# Fitting a helical minibinder to a DUF2789 protein

The target is a DUF2789 domain-containing protein from Pseudomonadota. Its binding site combines an acid-rich helical surface with loops carrying polar, charged and hydrophobic side chains.

Target sequence: MELPNKDIGMLFEQLGLPADPASIDEFISRHRPLPNHMKVSEAPFWNEAQGSFLKEQLMDDAEWAPVVDELNARLHEQELDDPQP

The starting minibinder has 87 residues and three helices: SSIYHEIFLLQLIAREMRREIKKLRKETGDEEEVLRLKEKNLKEILEMEDKAFDEYIRRHNLSEEKLKKVYEIMEHAKEDLKEIIMR

Here is the predicted structure of the unmutated complex.
Amino acid sequence: MELPNKDIGMLFEQLGLPADPASIDEFISRHRPLPNHMKVSEAPFWNEAQGSFLKEQLMDDAEWAPVVDELNARLHEQELDDPQP
Amino acid sequence: SSIYHEIFLLQLIAREMRREIKKLRKETGDEEEVLRLKEKNLKEILEMEDKAFDEYIRRHNLSEEKLKKVYEIMEHAKEDLKEIIMR
Repeated sequence: MELPNKDIGMLFEQLGLPADPASIDEFISRHRPLPNHMKVSEAPFWNEAQGSFLKEQLMDDAEWAPVVDELNARLHEQELDDPQP
Repeated sequence: SSIYHEIFLLQLIAREMRREIKKLRKETGDEEEVLRLKEKNLKEILEMEDKAFDEYIRRHNLSEEKLKKVYEIMEHAKEDLKEIIMR
């Protein structure tokens, strides 16, 4: 299968969420960072259908899996602790 | 790029490895060959992760607190990569 005919905007549409770049950035900023042990599909802010869809894509290596991995990475981004200057 | 971007790239590679494992199983039905490919791929992906984290650590002057957090992130990423390859 060709890489990638799906992008993060299309994923947000599939999840029933506002999919413009600003809304996506705001969603990610609001919810990050997920705890390191938590997979993106396990996050508490998904409804059942959203969580199941994300889990299925990852478990089945389905067509959306690369985009879900991207979302996972962005949701886990955190500022590493800086030493006081 | 961030260490999370590096983890994302490794996850893409691991999924491709898993697709190859699934193809081998489908084409041969040989569970011992499948296990050998899984073990080979796991060794390779964890080596790639070690390199990525070593490079990240080398490029940054991390405090002890940050370094400890980076190792925690690395260990969780290893568990995730292993799950993708071995499942």

All structures and outcomes here are computed, with each effect judged from a predicted interface rather than measured. Each round makes substitutions in the parent, the best binder so far.

## The faces of helices 1 and 3

Problem: Binder Phe8, on helix 1, rests against target Asp69 and Glu70, while Ile73, on helix 3, grazes target Asn36, Gln78 and Leu80. What do Phe8Glu and Ile73His do together?

Solution: The variant is predicted to bind worse, so the parent stays. Its placement on the target is too uncertain to describe contacts. Glutamate may be repelled by the acidic surface, but either substitution could be responsible.

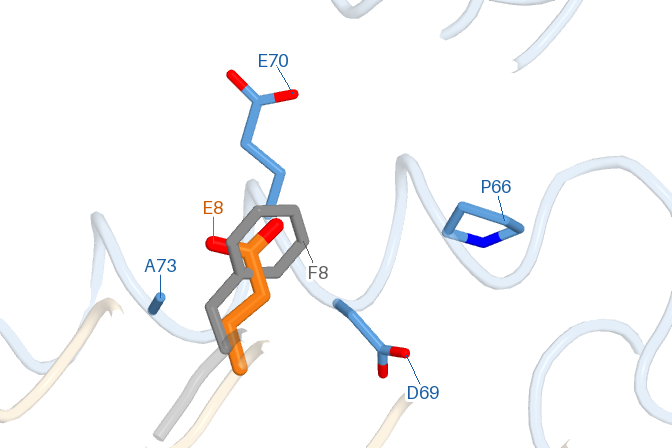
Phe8Glu, with the old side chain in gray, the new in orange, and target Pro66, Asp69, Glu70 and Ala73 in blue. These views use one predicted model apiece and draw its polar contacts as dashes; the text counts only contacts that most of the models share.

Problem: Binder Ile13, on helix 1, has no consistent contact with the target. Does Ile13Val matter?

Solution: Predicted binding is about the same, and the parent is kept. Valine makes no lasting contact either, which probably explains the indifference.

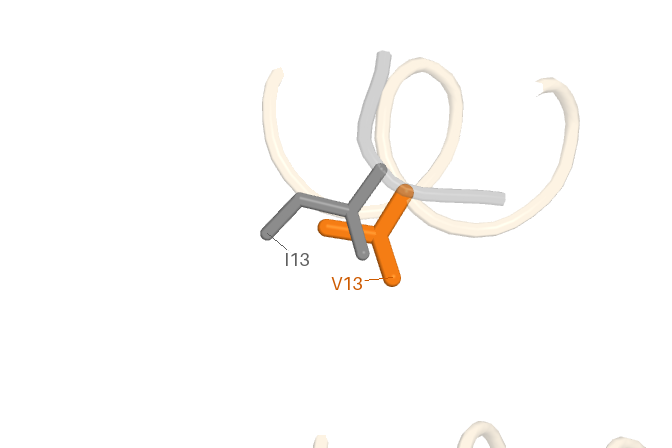
Ile13Val, with no target residue near enough to draw.

Problem: Binder Phe8 lies against target Asp69 and Glu70, and binder His76, on helix 3, against target Asn36 and His37. What follows from Phe8Tyr with His76Tyr?

Solution: The modelled interaction gets stronger, making this the new parent. Both tyrosines keep the same partners. Binder Glu72 gains a hydrogen bond to target Asn36, while binder Arg15 stops packing against target Asp69. Hydroxyl-bearing rings may suit these polar surfaces, though this round cannot separate their effects.

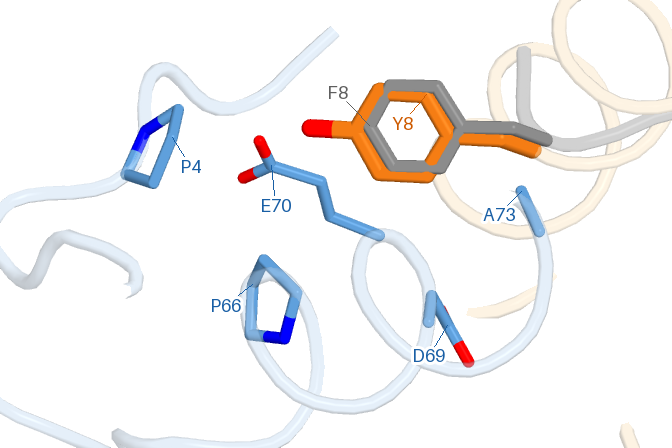
Phe8Tyr beside target Pro4, Pro66, Asp69, Glu70 and Ala73.

Problem: Binder Tyr8 now covers target Asp69 and Glu70. How does Tyr8Ser fare?

Solution: It is predicted to bind worse, and tyrosine stays. Serine only brushes those residues, suggesting that a hydroxyl cannot replace the ring's reach and packing surface.

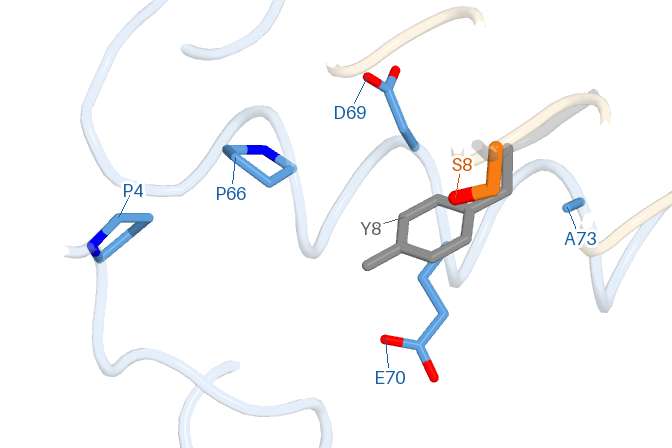
Tyr8Ser near target Pro66, Asp69, Glu70 and Ala73.

Problem: Binder Tyr76 leans on target Asn36 and His37. What happens with Tyr76Leu?

Solution: The modelled interaction hardly changes, so the parent stands. Leucine covers the same residues, although hydrogen bonds from binder Tyr4 to target Gln78 and binder Glu72 to target Asn36 disappear. A bulky side chain apparently serves here without being aromatic.

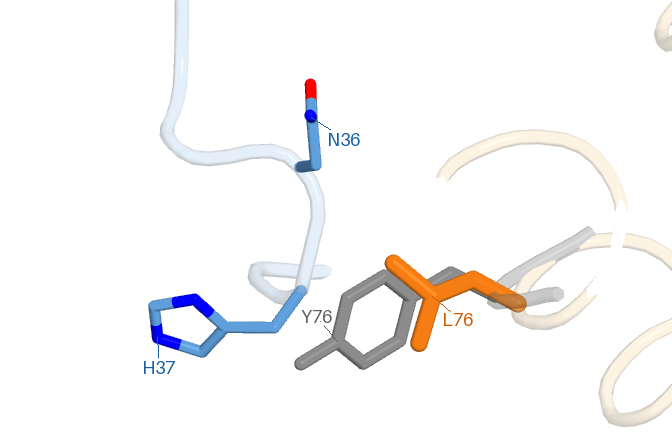
Tyr76Leu beside target Asn36 and His37.

Problem: Binder Glu16, on helix 1, skims target Glu2, while binder Tyr76 meets target Asn36 and His37. What about Glu16Gln plus Tyr76Asn?

Solution: The modelled interaction gets weaker, and neither is kept. Gln16 has no regular partner. Asn76 touches target Asn36 and hydrogen-bonds to its backbone but leaves target His37, and binder Glu72 loses its bond to Asn36. Reduced coverage of this loop is a plausible cause, though Glu16Gln may contribute.

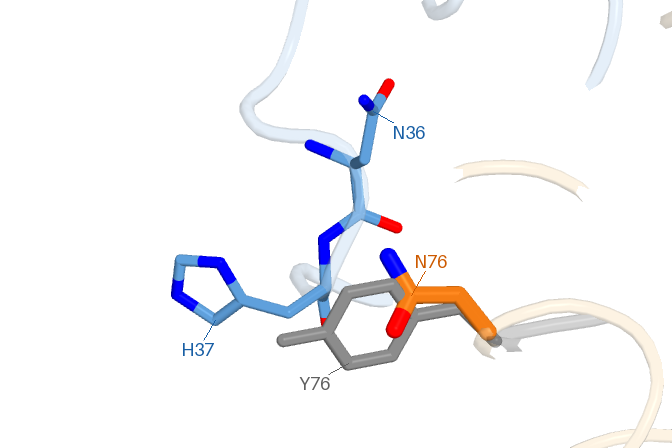
Tyr76Asn beside target Asn36 and His37.

## The target loops around Leu80 and Asp61

Problem: Binder Tyr56, on helix 2, just reaches target Leu80 and Asp81. What does removing its hydroxyl with Tyr56Phe do?

Solution: Predicted binding stays level, and Tyr56 remains. Phenylalanine settles against target Leu80, and binder Lys66 gains packing and a salt bridge with target Asp81. These added contacts bring no evident benefit.

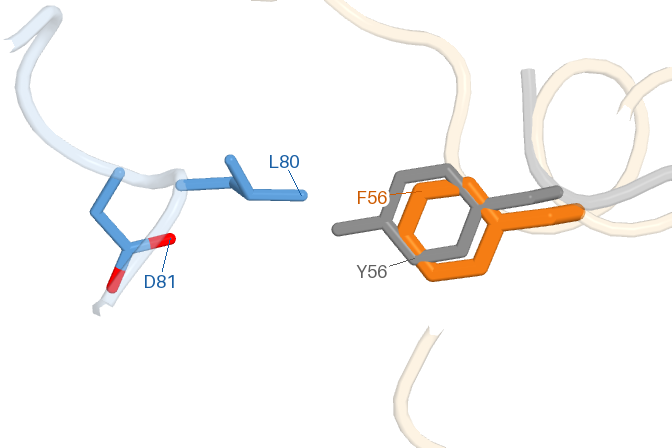
Tyr56Phe near target Leu80 and Asp81.

Problem: Binder Arg18, on helix 1, presses against target Asp61 and forms a salt bridge with it. What comes of Arg18Tyr?

Solution: This design is predicted to bind worse and is dropped. Tyrosine scarcely reaches Asp61. Binder Lys22 also loses its bridge there, although binder Arg19 gains one. Binder Arg15 shifts its packing from target Leu58 to Asp61, and binder Arg87 stops packing against target Met59. Removing a positive charge beside this acidic loop probably accounts for the decline.

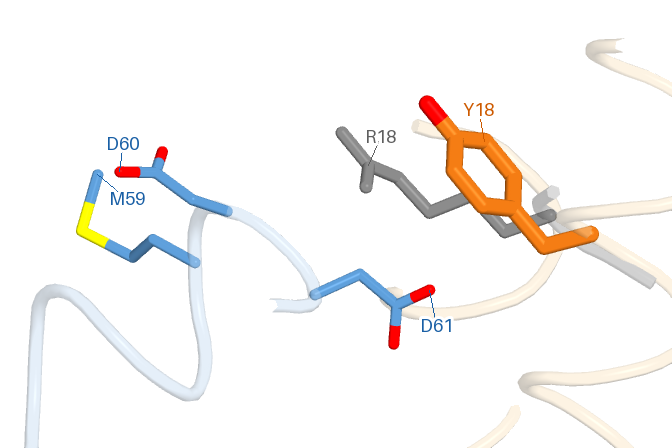
Arg18Tyr beside target Met59, Asp60 and Asp61.

Problem: Binder Leu62, in the loop between helices 2 and 3, lightly touches target Asp81. What is the effect of Leu62Ala?

Solution: There is little predicted difference, and the parent carries on. Alanine has no persistent contact, and binder Tyr4 loses a hydrogen bond to target Asn36. The leucine seems peripheral.

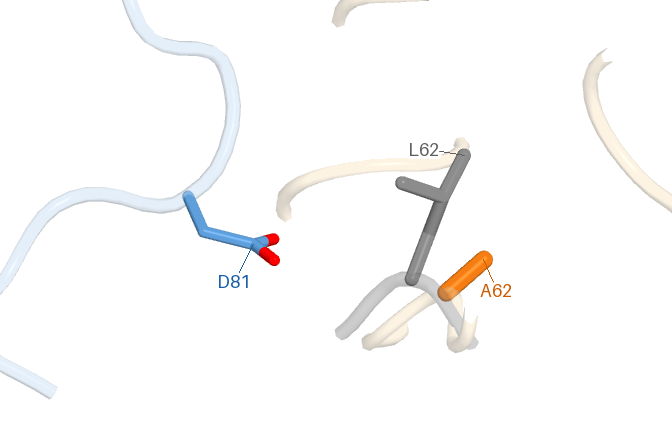
Leu62Ala near target Asp81.

## Around target Asn36, Gln78 and the acidic helix

Problem: Binder Tyr4, early in helix 1, sits against target Ala73, His76 and Glu77 and hydrogen-bonds to target Asn36 and Gln78. How does Tyr4Gln compare?

Solution: It is predicted to bind better and becomes the parent. Glutamine keeps the packing without those hydrogen bonds. Binder Arg15 and Lys66 gain packing against target Asp61 and Asp81 respectively, while binder Glu72 loses its bond to target Asn36. A slimmer, flexible side chain may let the binder seat more comfortably.

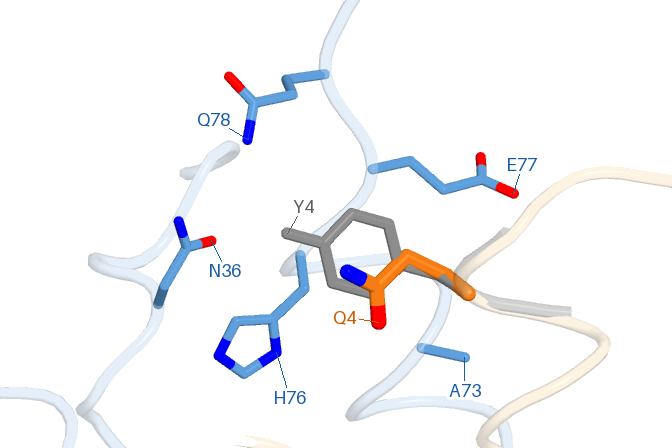
Tyr4Gln among target Asn36, Ala73, His76, Glu77 and Gln78.

Problem: Binder Val70, on helix 3, makes glancing contact with target Leu80. What does Val70Tyr bring?

Solution: The modelled interaction weakens, so valine stays. Tyrosine merely grazes target Asp81, and binder Lys66 loses its hydrogen bond to the backbone of target Leu80. The ring may disturb this loop without adding useful packing.

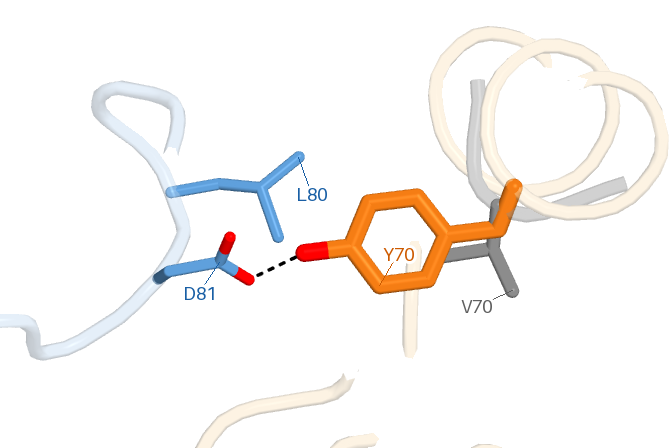
Val70Tyr near target Leu80 and Asp81.

Problem: Binder Ile73 sits at the fringe of target Asn36 and Gln78. What happens with Ile73Glu?

Solution: The design is predicted to bind far worse and is discarded. Glutamate rests against target Asn36, but binder Lys66 loses its packing with target Leu80 and Asp81. A carboxylate may be costly to shield from water here, especially against an already acidic target.

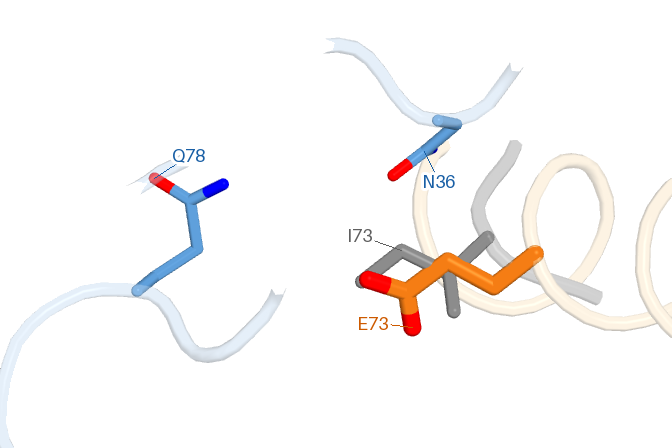
Ile73Glu beside target Asn36 and Gln78.

Problem: Binder Gln11, on helix 1, lies against target Asp69. How does Gln11Lys affect things?

Solution: The modelled interaction strengthens, and Lys11 joins the parent. Lysine keeps the same contact, while binder Lys66 loses its hydrogen bond to the backbone of target Leu80. Charge attraction is a likely reason for the gain, although no salt bridge appears at Lys11.

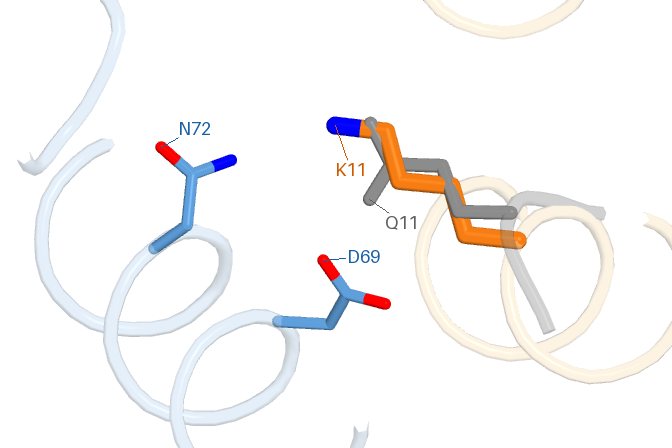
Gln11Lys beside target Asp69 and Asn72.

Problem: Binder Lys69, on helix 3, rests on target Leu80. What does Lys69Asn change?

Solution: This variant is predicted to bind better and takes over as parent. Asparagine trades that contact for hydrogen bonds to target Asn36 and Gln78. Its short amide can both donate and accept hydrogen bonds, which probably suits it to linking these loops.

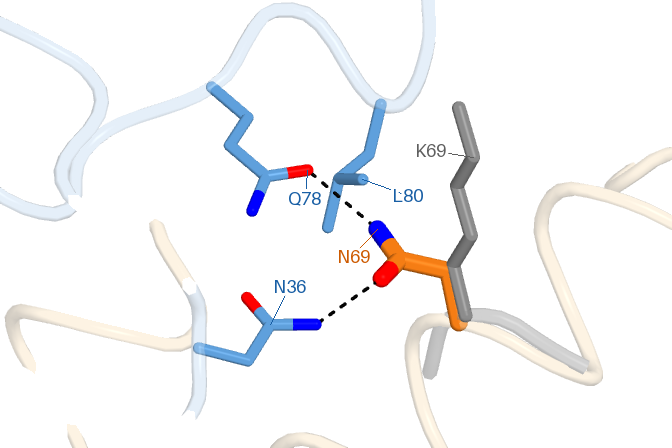
Lys69Asn among target Asn36, Gln78 and Leu80.

Problem: Binder Gln4 contacts target Ala73, His76 and Glu77, and binder Tyr76 contacts target Asn36 and His37. What if Gln4Tyr and Tyr76His restore the starting residues?

Solution: The modelled interaction gets much weaker, so the parent is retained. Both positions keep their packing partners, and Tyr4 even adds hydrogen bonds to target Gln78 and the backbone of target His76. The contacts do not explain the drop. It agrees with the earlier preference for Gln4, but each substitution's share is unknown.

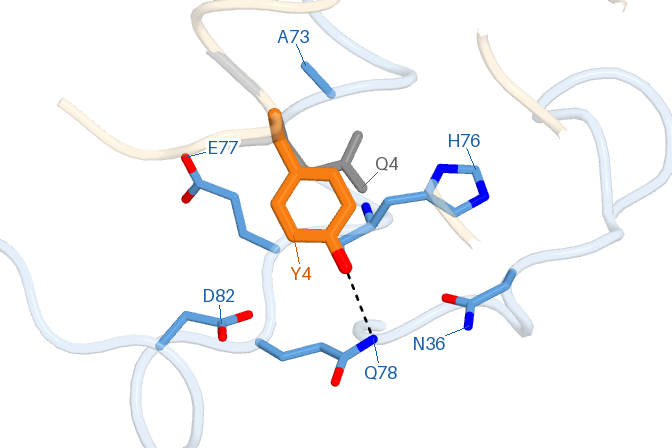
Gln4Tyr among target Asn36, Ala73, His76, Glu77 and Gln78.

## The edge beside target Leu80

Problem: Binder Tyr56 brushes target Leu80 and Asp81, while binder Lys82, on helix 3, has no stable target partner. What do Tyr56Trp and Lys82Glu do?

Solution: Predicted binding is essentially unchanged, and neither is adopted. Tryptophan lies against target Leu80, Glu82 finds no partner, and binder Arg15 loses its hydrogen bond to the backbone of target Leu58. As with phenylalanine, closer packing from position 56 seems to add little, though opposing effects could cancel.

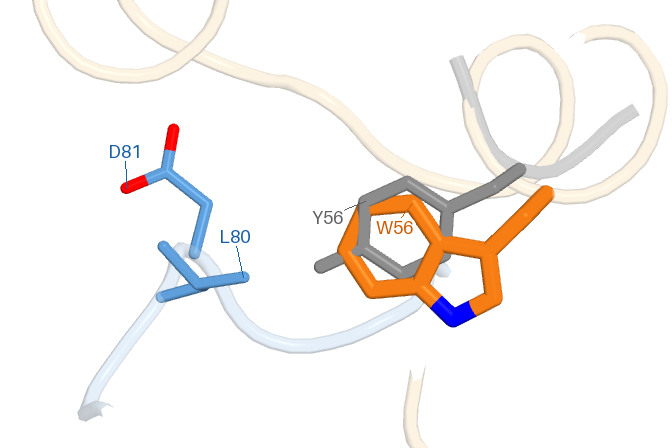
Tyr56Trp near target Leu80 and Asp81.

## The whole interface

The best design is the one produced by the Lys69Asn round. It carries Tyr4Gln, Phe8Tyr, Gln11Lys, Lys69Asn and His76Tyr, and is predicted to bind far better than the start, with a confidently modelled interface.

Final sequence: SSIQHEIYLLKLIAREMRREIKKLRKETGDEEEVLRLKEKNLKEILEMEDKAFDEYIRRHNLSEEKLKNVYEIMEYAKEDLKEIIMR

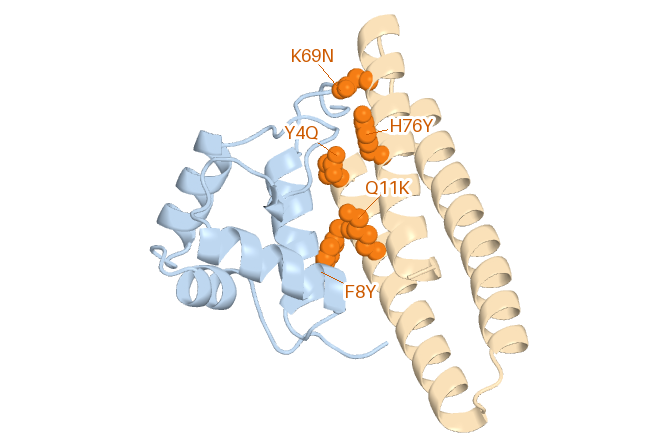
The final complex, with the target in pale blue, the binder in pale orange and side chains that differ from the start as orange spheres.

On binder helix 1, the predictions favor positive charge facing the target's acids: Lys11 and Arg15 at target Asp69, and Arg15, Arg18 and Arg19 around target Asp61. They also favor an aromatic ring at binder position 8 and glutamine over tyrosine at position 4.

On helix 3, they favor a small amide at position 69, linking target Asn36 and Gln78, and a bulky tyrosine or leucine at 76, covering target Asn36 and His37. Binder Asp80 and Glu83 pair with target Lys39, and binder Arg87 holds the backbone of target Leu58 and Met59, though no round tests these positions.

The predictions argue against shrinking binder position 8 to serine, trading Arg18 for tyrosine, enlarging Val70 to tyrosine and, especially, placing glutamate at 73. Extra contacts alone are an unreliable guide to predicted binding, since neither closer packing at position 56 nor tyrosine's hydrogen bonds at position 4 improve it.